User: The target is a PTS EIIA type-2 domain-containing protein from Spirochaetota.

Target sequence: MGTLARMVRQECVLLDVDVSAKAEILSCLIQSLYDAGYLSDTELLRRDIMAREAQASTNIGYGCAVPHAHSAALDKSLLAIARLAHPLEADTPDGQPVNLVFLLAGPRDSAGLHLKLLSKLVRLLHDADLRQALLSAADSQAICHLLLEKDT

Starting nanobody, numbered sequentially along the chain: QVQLVESGGGSVQAGGSLRLSCAASGKTFLFKAMGWFRQAPGKEREGVAALNVKDGSTYYADSVKGRFTVSLDNAKNTVYLQMNSLKPEDTALYYCAAAQLFEDTVLDEDVYQYWGQGTQVTVSA

The predicted pose of the binder on its target:
Amino acid sequence: MGTLARMVRQECVLLDVDVSAKAEILSCLIQSLYDAGYLSDTELLRRDIMAREAQASTNIGYGCAVPHAHSAALDKSLLAIARLAHPLEADTPDGQPVNLVFLLAGPRDSAGLHLKLLSKLVRLLHDADLRQALLSAADSQAICHLLLEKDT
Amino acid sequence: QVQLVESGGGSVQAGGSLRLSCAASGKTFLFKAMGWFRQAPGKEREGVAALNVKDGSTYYADSVKGRFTVSLDNAKNTVYLQMNSLKPEDTALYYCAAAQLFEDTVLDEDVYQYWGQGTQVTVSA
Repeated sequence: MGTLARMVRQECVLLDVDVSAKAEILSCLIQSLYDAGYLSDTELLRRDIMAREAQASTNIGYGCAVPHAHSAALDKSLLAIARLAHPLEADTPDGQPVNLVFLLAGPRDSAGLHLKLLSKLVRLLHDADLRQALLSAADSQAICHLLLEKDT
Repeated sequence: QVQLVESGGGSVQAGGSLRLSCAASGKTFLFKAMGWFRQAPGKEREGVAALNVKDGSTYYADSVKGRFTVSLDNAKNTVYLQMNSLKPEDTALYYCAAAQLFEDTVLDEDVYQYWGQGTQVTVSA
């Protein structure tokens, strides 16, 4: 099992998210982390993500966005995933709307690990077969298995 | 697929100049940062210079500030490193790199997903 796949939690993989703005998607993901017991302060995490997003877009193309932040609201690095019910129009490098959102959050004292995880995630998402499999996965468990399979 | 190819390395005496080129091909529209890294014998790879592809802002390691200039020719998808006033300490294998995200730590190699094979620069006393 690779390092990135160990960060994902099945209860924080959301399918068919039906919202009209990136801020609402982030709220759903943040709430899933809180509900699963991984997050102590939803407001703090939201502020840290929005501050990072304001510096430079995290839309990476091919229907993917990777919002991310360091935050004191977490004591370990975690990956939360949303698959959207409808593509979200956004300013993306290839003009494609967003349909997969990967939130990577971790504690401030894990800066080196965070960058390595982020770089690995971006590299995996370049794989068109993986992206298509994620979009067609039947449930959250299937998404987790796909990541485990590709993150070797 | 994305490919980065460095050229322009070679041998030069201290005080001399070299210009490195890195030709990028493939899905280069995805890049938000490009940069140059170097690895001297027995040392860790370190960031030298980088730029934000969108706004053209440039970033330099303290050791090269004022001597090196990074630039991008978007029409040719080519990033350059102009190296002036070269010192023996600049001797290293120089790598071109590209990233799909821009981070404040743009000189940290962990930001980058795409790497070239490197070009050798040797500066003799």

Model: All the structures and binding effects discussed here are computed predictions, not measurements.

User: In the binder's CDR3, L101 sits against target T58, I60, V66, H68 and V122, and D108 against target L115. Before I order L101→S with D108→R, does the pair hurt binding?

Model: Yes, predicted binding suffers badly. No reliable pose emerges, so the new contacts are unknown. Serine is probably too small and polar for leucine's largely hydrophobic pocket, though the charge reversal at 108 may contribute.

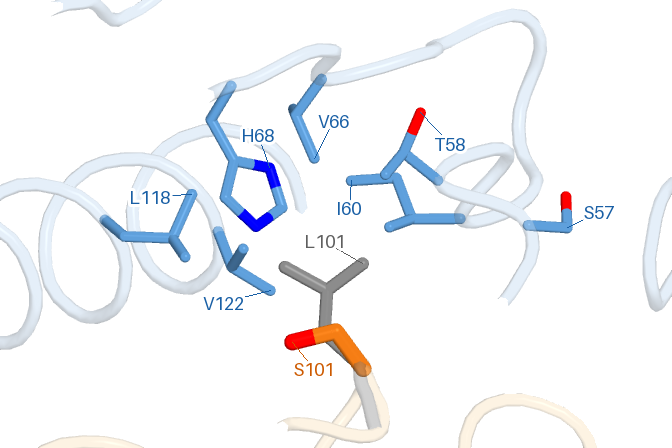
L101→S overlaid on the earlier pose, with the old side chain gray, the new one orange and target residues, including I60, V66 and H68, blue. Dashes in these pictures mark polar contacts in a single prediction; the text goes by what most predictions agree on, which may be fewer bonds.

User: Binder F102 hydrogen-bonds through its backbone to target R52, and D104 grazes target Q55. After F102→L and D104→L, how well does it bind?

Model: It is expected to bind less well than before. L102 keeps the bond and meets target A56, while L104 rests on target Q55. These contacts don't explain the decline.

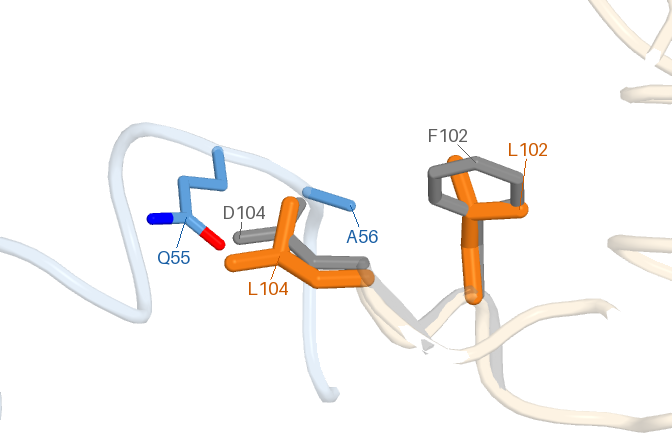
F102→L and D104→L beside target Q55 and A56.

User: In CDR1, L30 lies against target Y62 and P93. Is L30→I beneficial together with F102→Y, at the backbone link to target R52?

Model: No, the pair is predicted to be detrimental. Y102 keeps that link and touches target A56, but I30 only skims its partners. Branching closer to the backbone may fit position 30 poorly, though neither mutation is isolated.

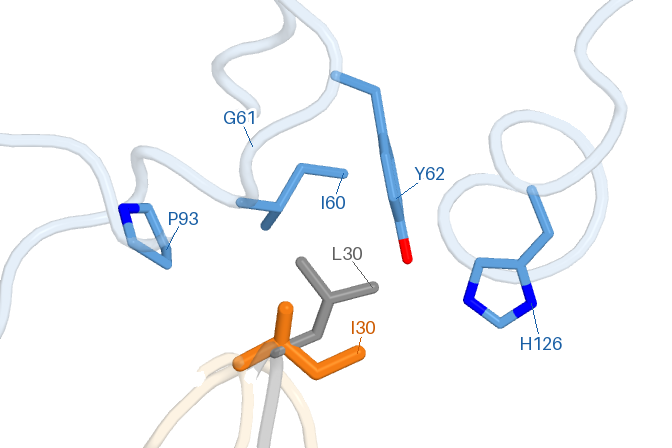
L30→I beside target Y62 and P93.

User: Binder E103 forms a salt bridge with target R52 and a hydrogen bond with target H68. Is a variant combining E103→I with the neighboring F102→Y worth pursuing?

Model: No, it is expected to bind far worse, and its placement is uncertain. Isoleucine can make neither of glutamate's polar interactions, which is a likely cause.

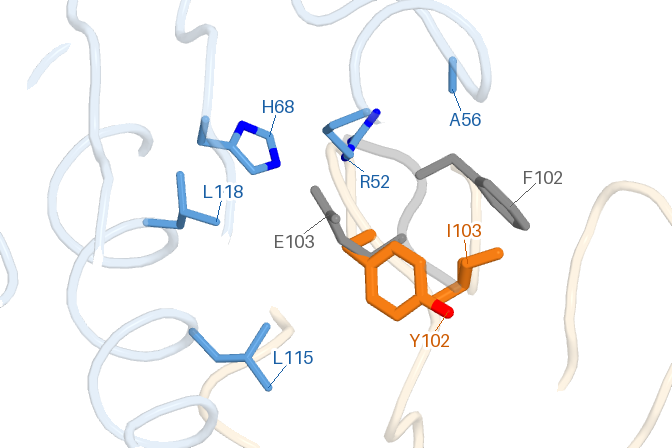
E103→I and F102→Y near target R52, A56 and H68.

User: Binder F29 contacts target D94, and Y114 just reaches target H126. Does F29→I with Y114→W retain, exceed or fall short of the starting design's binding?

Model: It exceeds it in the predictions and becomes the current lead. I29 still meets target D94, which binder L30 now touches too, and W114 settles against target H126. The larger ring plausibly covers the histidine better, but either mutation could supply the gain.

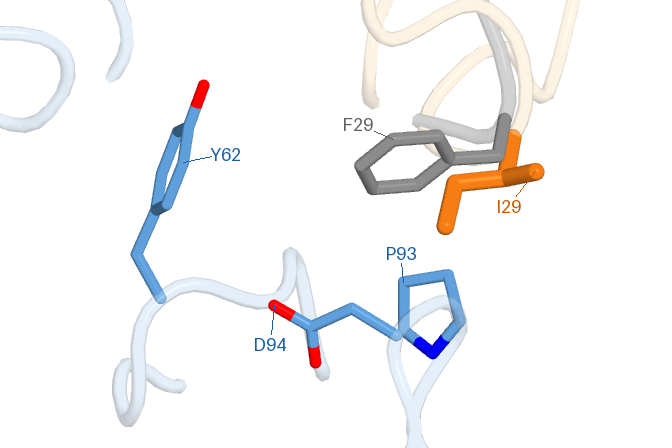
F29→I beside target Y62, P93 and D94.

User: Binder L30 now touches target Y62, P93 and D94, and F102 meets target R52 and A56. Do L30→I and F102→Y make this lead a worse binder?

Model: Yes, it is predicted to bind far worse. Y102 preserves its contacts, but I30 keeps only target P93, and binder I29 loses target D94. Looser CDR1 packing may outweigh the contacts gained in CDR3.

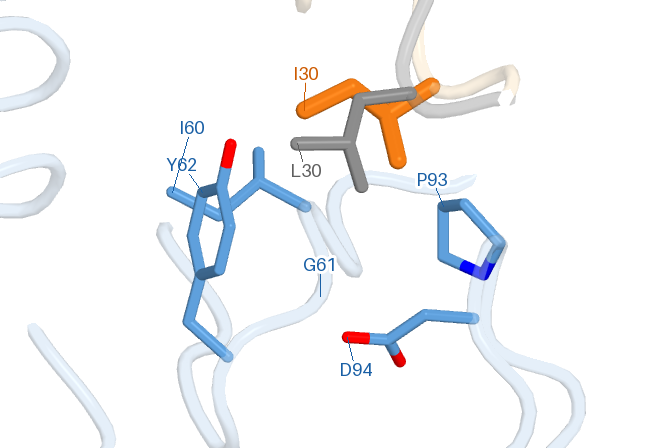
L30→I with target Y62, P93 and D94.

User: Binder E103 bonds to target R52 and H68, while Y112 brushes target S119. Before I order E103→R with Y112→K, do they hurt binding?

Model: Yes, computed binding suffers greatly, with no dependable pose. Arginine would put a positive charge beside target R52, so repulsion is plausible, though K112 may share the blame.

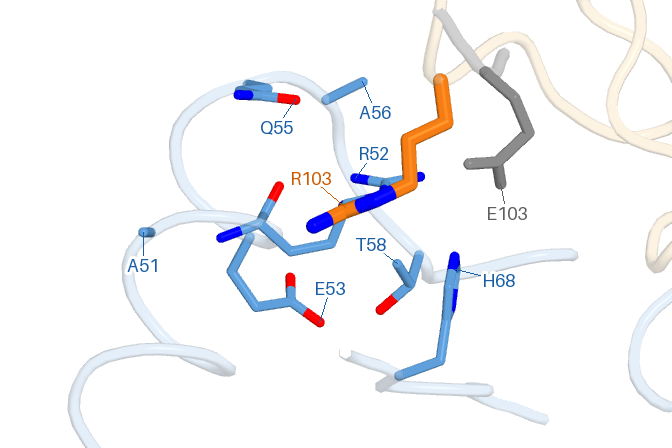
E103→R overlaid on the earlier pose, near target R52, Q55 and H68.

User: Binder Q100 hydrogen-bonds to target H126 and the backbone of target I60; Q113 leans on target V122 and H126. How is binding after Q100→L and Q113→T?

Model: Probably weaker than before, going by the predictions. L100 still contacts target I60 and V122 but makes neither hydrogen bond, and T113 hardly reaches target V122 and R123. Glutamine's polar tip and length both seem useful here.

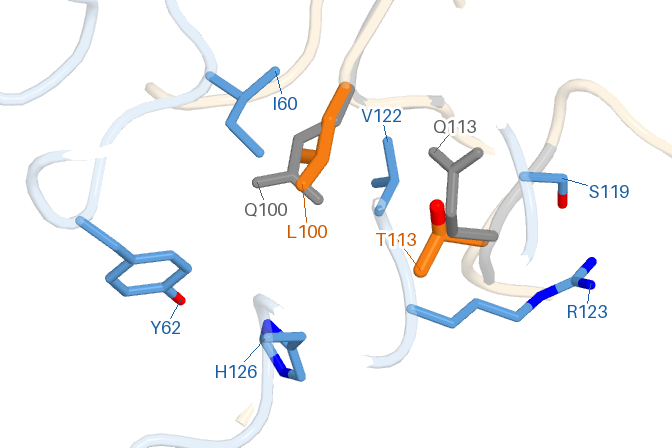
Q100→L and Q113→T near target I60, V122, R123 and H126.

User: Is L30→Y with E103→G beneficial, given that the leucine touches target Y62, P93 and D94 and the glutamate holds target R52 and H68?

Model: No, it is modelled as strongly detrimental. Y30 adds contact with target G61 and a hydrogen bond to target D94, but G103 merely grazes target R52 and Q55. Losing the carboxylate probably outweighs anything tyrosine adds.

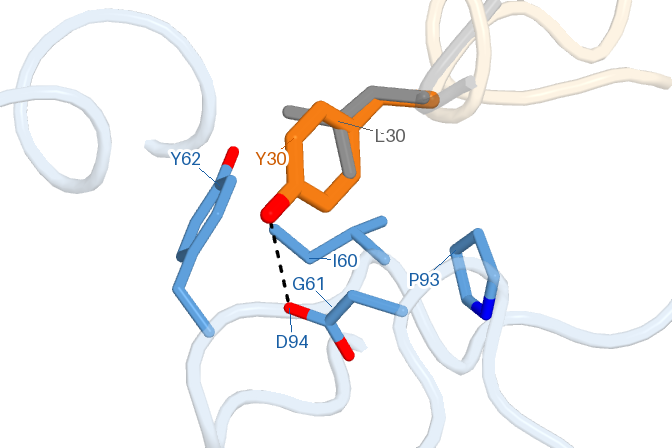
L30→Y beside target G61, Y62, P93 and D94.

User: Binder I29 touches target D94, and K32 hydrogen-bonds to the target backbone at S57 and N59. Is the I29→F, K32→E variant worth pursuing?

Model: No, predicted binding is much worse. F29 meets target P93 and D94, while E32 loses both bonds and scarcely touches target A56 and S57. A negative charge probably sits poorly near backbone carbonyls, and reverting position 29 may also cost something.

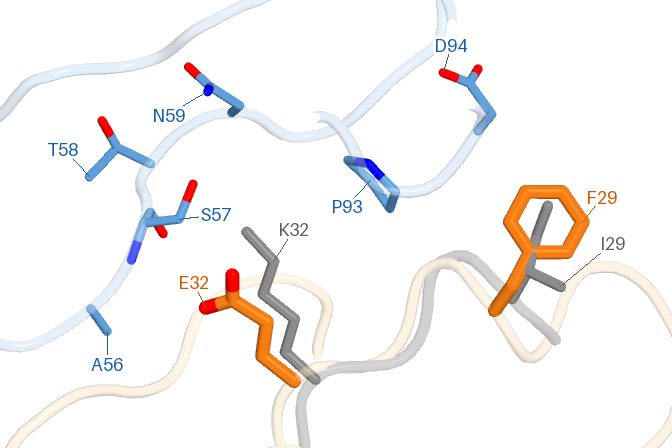
K32→E and I29→F near target S57, N59, P93 and D94.

User: Binder L101 nestles among target T58, I60, V66, H68 and L118, and F102 meets target R52 and A56. Does L101→Y with F102→Y retain, exceed or fall short of the current lead's binding?

Model: It is predicted to fall far short, and the binder cannot be placed reliably. Tyrosine's rigid ring and hydroxyl may not fit the pocket that holds leucine, although the mutation at 102 could add to the loss.

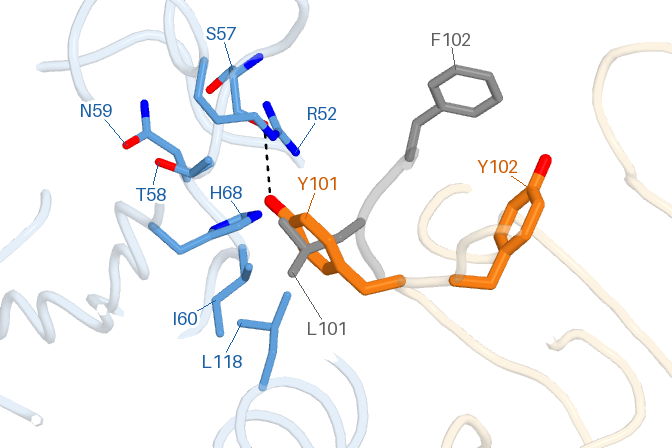
L101→Y and F102→Y near target R52, T58, I60, H68 and L118.

User: Binder K32 bonds to the backbone of target S57 and N59, and V111 touches target L115. After K32→Y and V111→L, is this a worse binder than the current lead?

Model: No, it is predicted to bind better, so both mutations join the current lead. Y32 lies against target A56 and S57, and L111 stays on target L115. Ring packing may compensate for the lost bonds, and leucine may fit its hydrophobic neighbor better, but their contributions can't be separated.

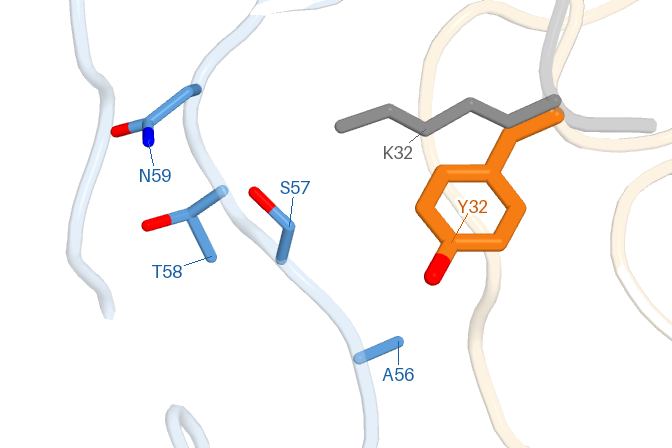
K32→Y beside target A56, S57 and N59.

User: Binder D110 rests on target L115, forms a salt bridge with target K116 and bonds through its backbone to target S119. F102 still meets target R52 and A56. Before I order F102→L with D110→Y, do they hurt binding?

Model: Yes, modelled binding suffers severely, and the binder adopts a different pose. Y110 lands on target R123 and H126, while L102 loses its backbone bond and only brushes target R52 and L115. The lost salt bridge may have helped hold CDR3 in place along the target helix.

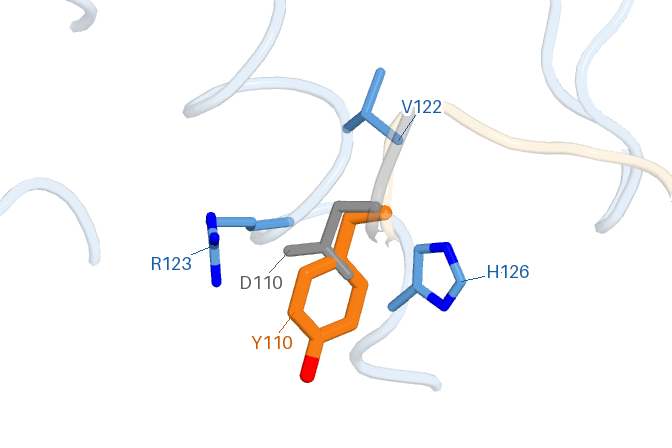
D110→Y near target R123 and H126, with the earlier binder overlaid on the new pose.

User: Binder T105 lightly touches target L115, and D110 pairs with target K116. After T105→F and D110→F, how well does it bind?

Model: It is expected to bind much less well, again in an altered pose. F105 still only skims target L115, and F110 lies against target R123 and H126. Both variants with a ring at 110 behave alike despite different accompanying mutations, which suggests that the small, acidic aspartate matters.

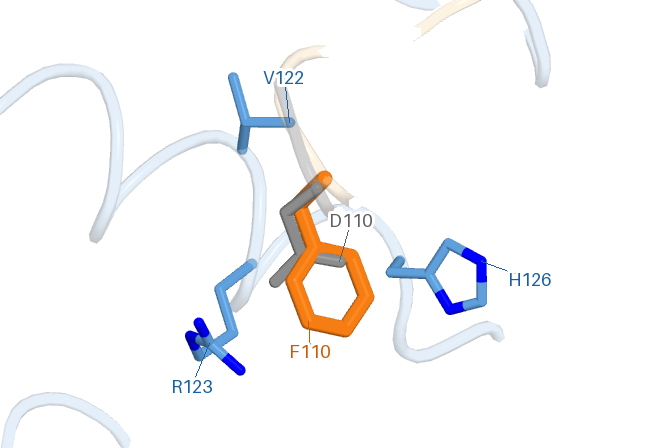
D110→F beside target R123 and H126, with the earlier binder superimposed on the new pose.

User: In the current lead, L30 contacts target Y62 and P93, and D104 just reaches target Q55. Can L30→A with D104→E be regarded as beneficial?

Model: No, the predicted effect is detrimental. A30 keeps target P93 and adds a backbone hydrogen bond to it, but loses target Y62. Binder I29 shifts from target D94 to target Y62 and P93, while E104 stays at the margin. Alanine is probably too short to replace leucine's packing, even with its neighbor's help.

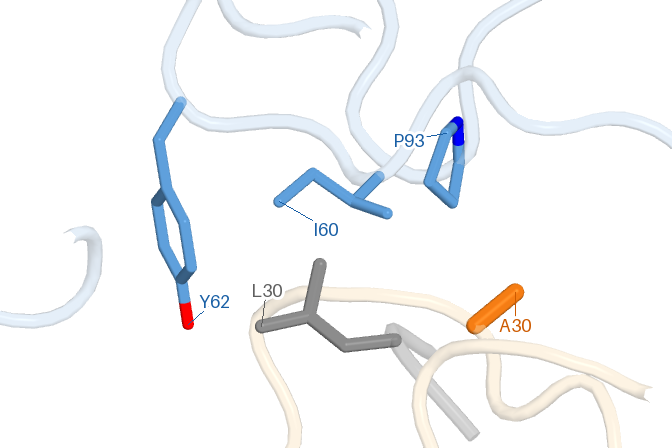
L30→A near target I60, Y62 and P93.

User: Binder E103 holds target R52 and H68, while Q113 hydrogen-bonds to target S119 and leans on target V122 and H126. Is the E103→V, Q113→S variant worth pursuing?

Model: No, its computed binding is far worse. V103 makes only glancing contact with target R52 and L115. S113 bonds to the backbone of target S119 but gives up glutamine's packing. As with isoleucine, arginine and glycine at 103, the missing carboxylate is a likely cause, and the shorter serine may contribute.

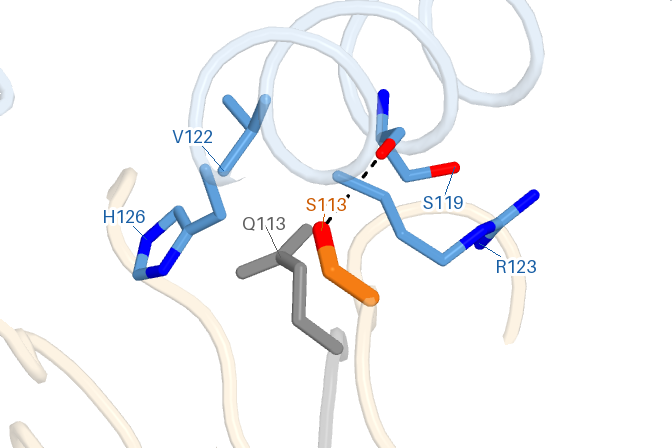
Q113→S beside target S119, V122 and H126.

User: Binder I29 touches target D94, and the backbone of Y112 now bonds to target R123. Does I29→T with Y112→F retain, exceed or fall short of the current lead's binding?

Model: It retains about the same predicted binding, and the lead stays unchanged. T29 hydrogen-bonds to the backbone of target P93, while F112 only grazes target R123. The bond gained may offset the one lost, or both positions may simply tolerate these changes.

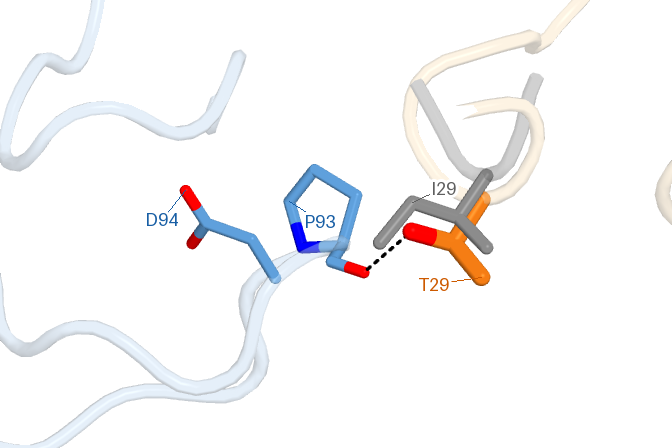
I29→T beside target P93 and D94.

User: Binder L101 fills the pocket of target T58, I60, V66, H68 and L118, and F102 contacts target R52 and A56. Do L101→V and F102→R make it a worse binder?

Model: Yes, it is predicted to bind far worse. R102 keeps both contacts, but V101 hardly reaches the pocket walls, and binder Y32 and E103 lose their packing against target S57 and H68, respectively. Valine is probably too short, and the new positive charge near target R52 may also be unfavorable.

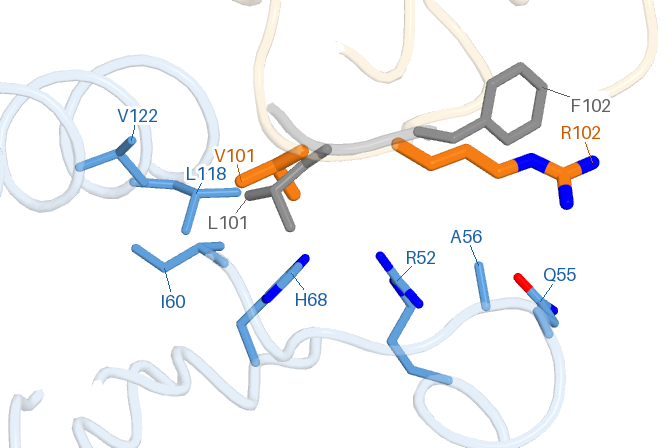
L101→V and F102→R near target R52, A56, I60, H68 and L118.

User: Which design is best overall?

Model: The current lead, carrying F29→I, K32→Y, V111→L and Y114→W. It is predicted to bind far better than the starting design, and its interface is modelled with confidence.

Final sequence: QVQLVESGGGSVQAGGSLRLSCAASGKTILFYAMGWFRQAPGKEREGVAALNVKDGSTYYADSVKGRFTVSLDNAKNTVYLQMNSLKPEDTALYYCAAAQLFEDTVLDEDLYQWWGQGTQVTVSA

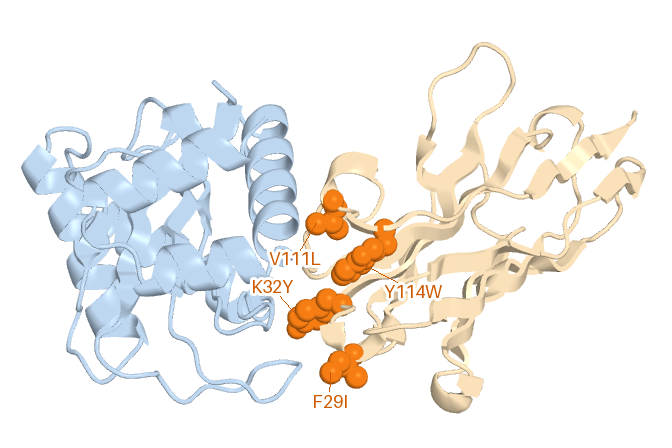
The final complex, with the target pale blue, the binder pale orange and the side chains that differ from the start as orange spheres.

User: What does this target want from a binder?

Model: Mutations come in pairs throughout, so each position's role is an inference. In CDR3, the predictions favor leucine at 101 for the pocket around target I60, V66 and H68, glutamate at 103 for target R52 and H68, and aspartate at 110 for target K116. Glutamines at 100 and 113 combine reach with hydrogen bonding, while leucine at 111 and tryptophan at 114 cover target L115 and H126.

In CDR1, they favor leucine at 30 against target Y62 and P93, and tyrosine at 32 against target A56 and S57. Position 29 appears to accept isoleucine or threonine.

They disfavor removing the acids at 103 or 110, shrinking or enlarging the leucine at 101, putting a shorter or beta-branched residue at 30, and placing a negative charge at 32. Every variant that replaces binder F102 also has weaker predicted binding, so phenylalanine is the safer choice there, although its contacts don't show why.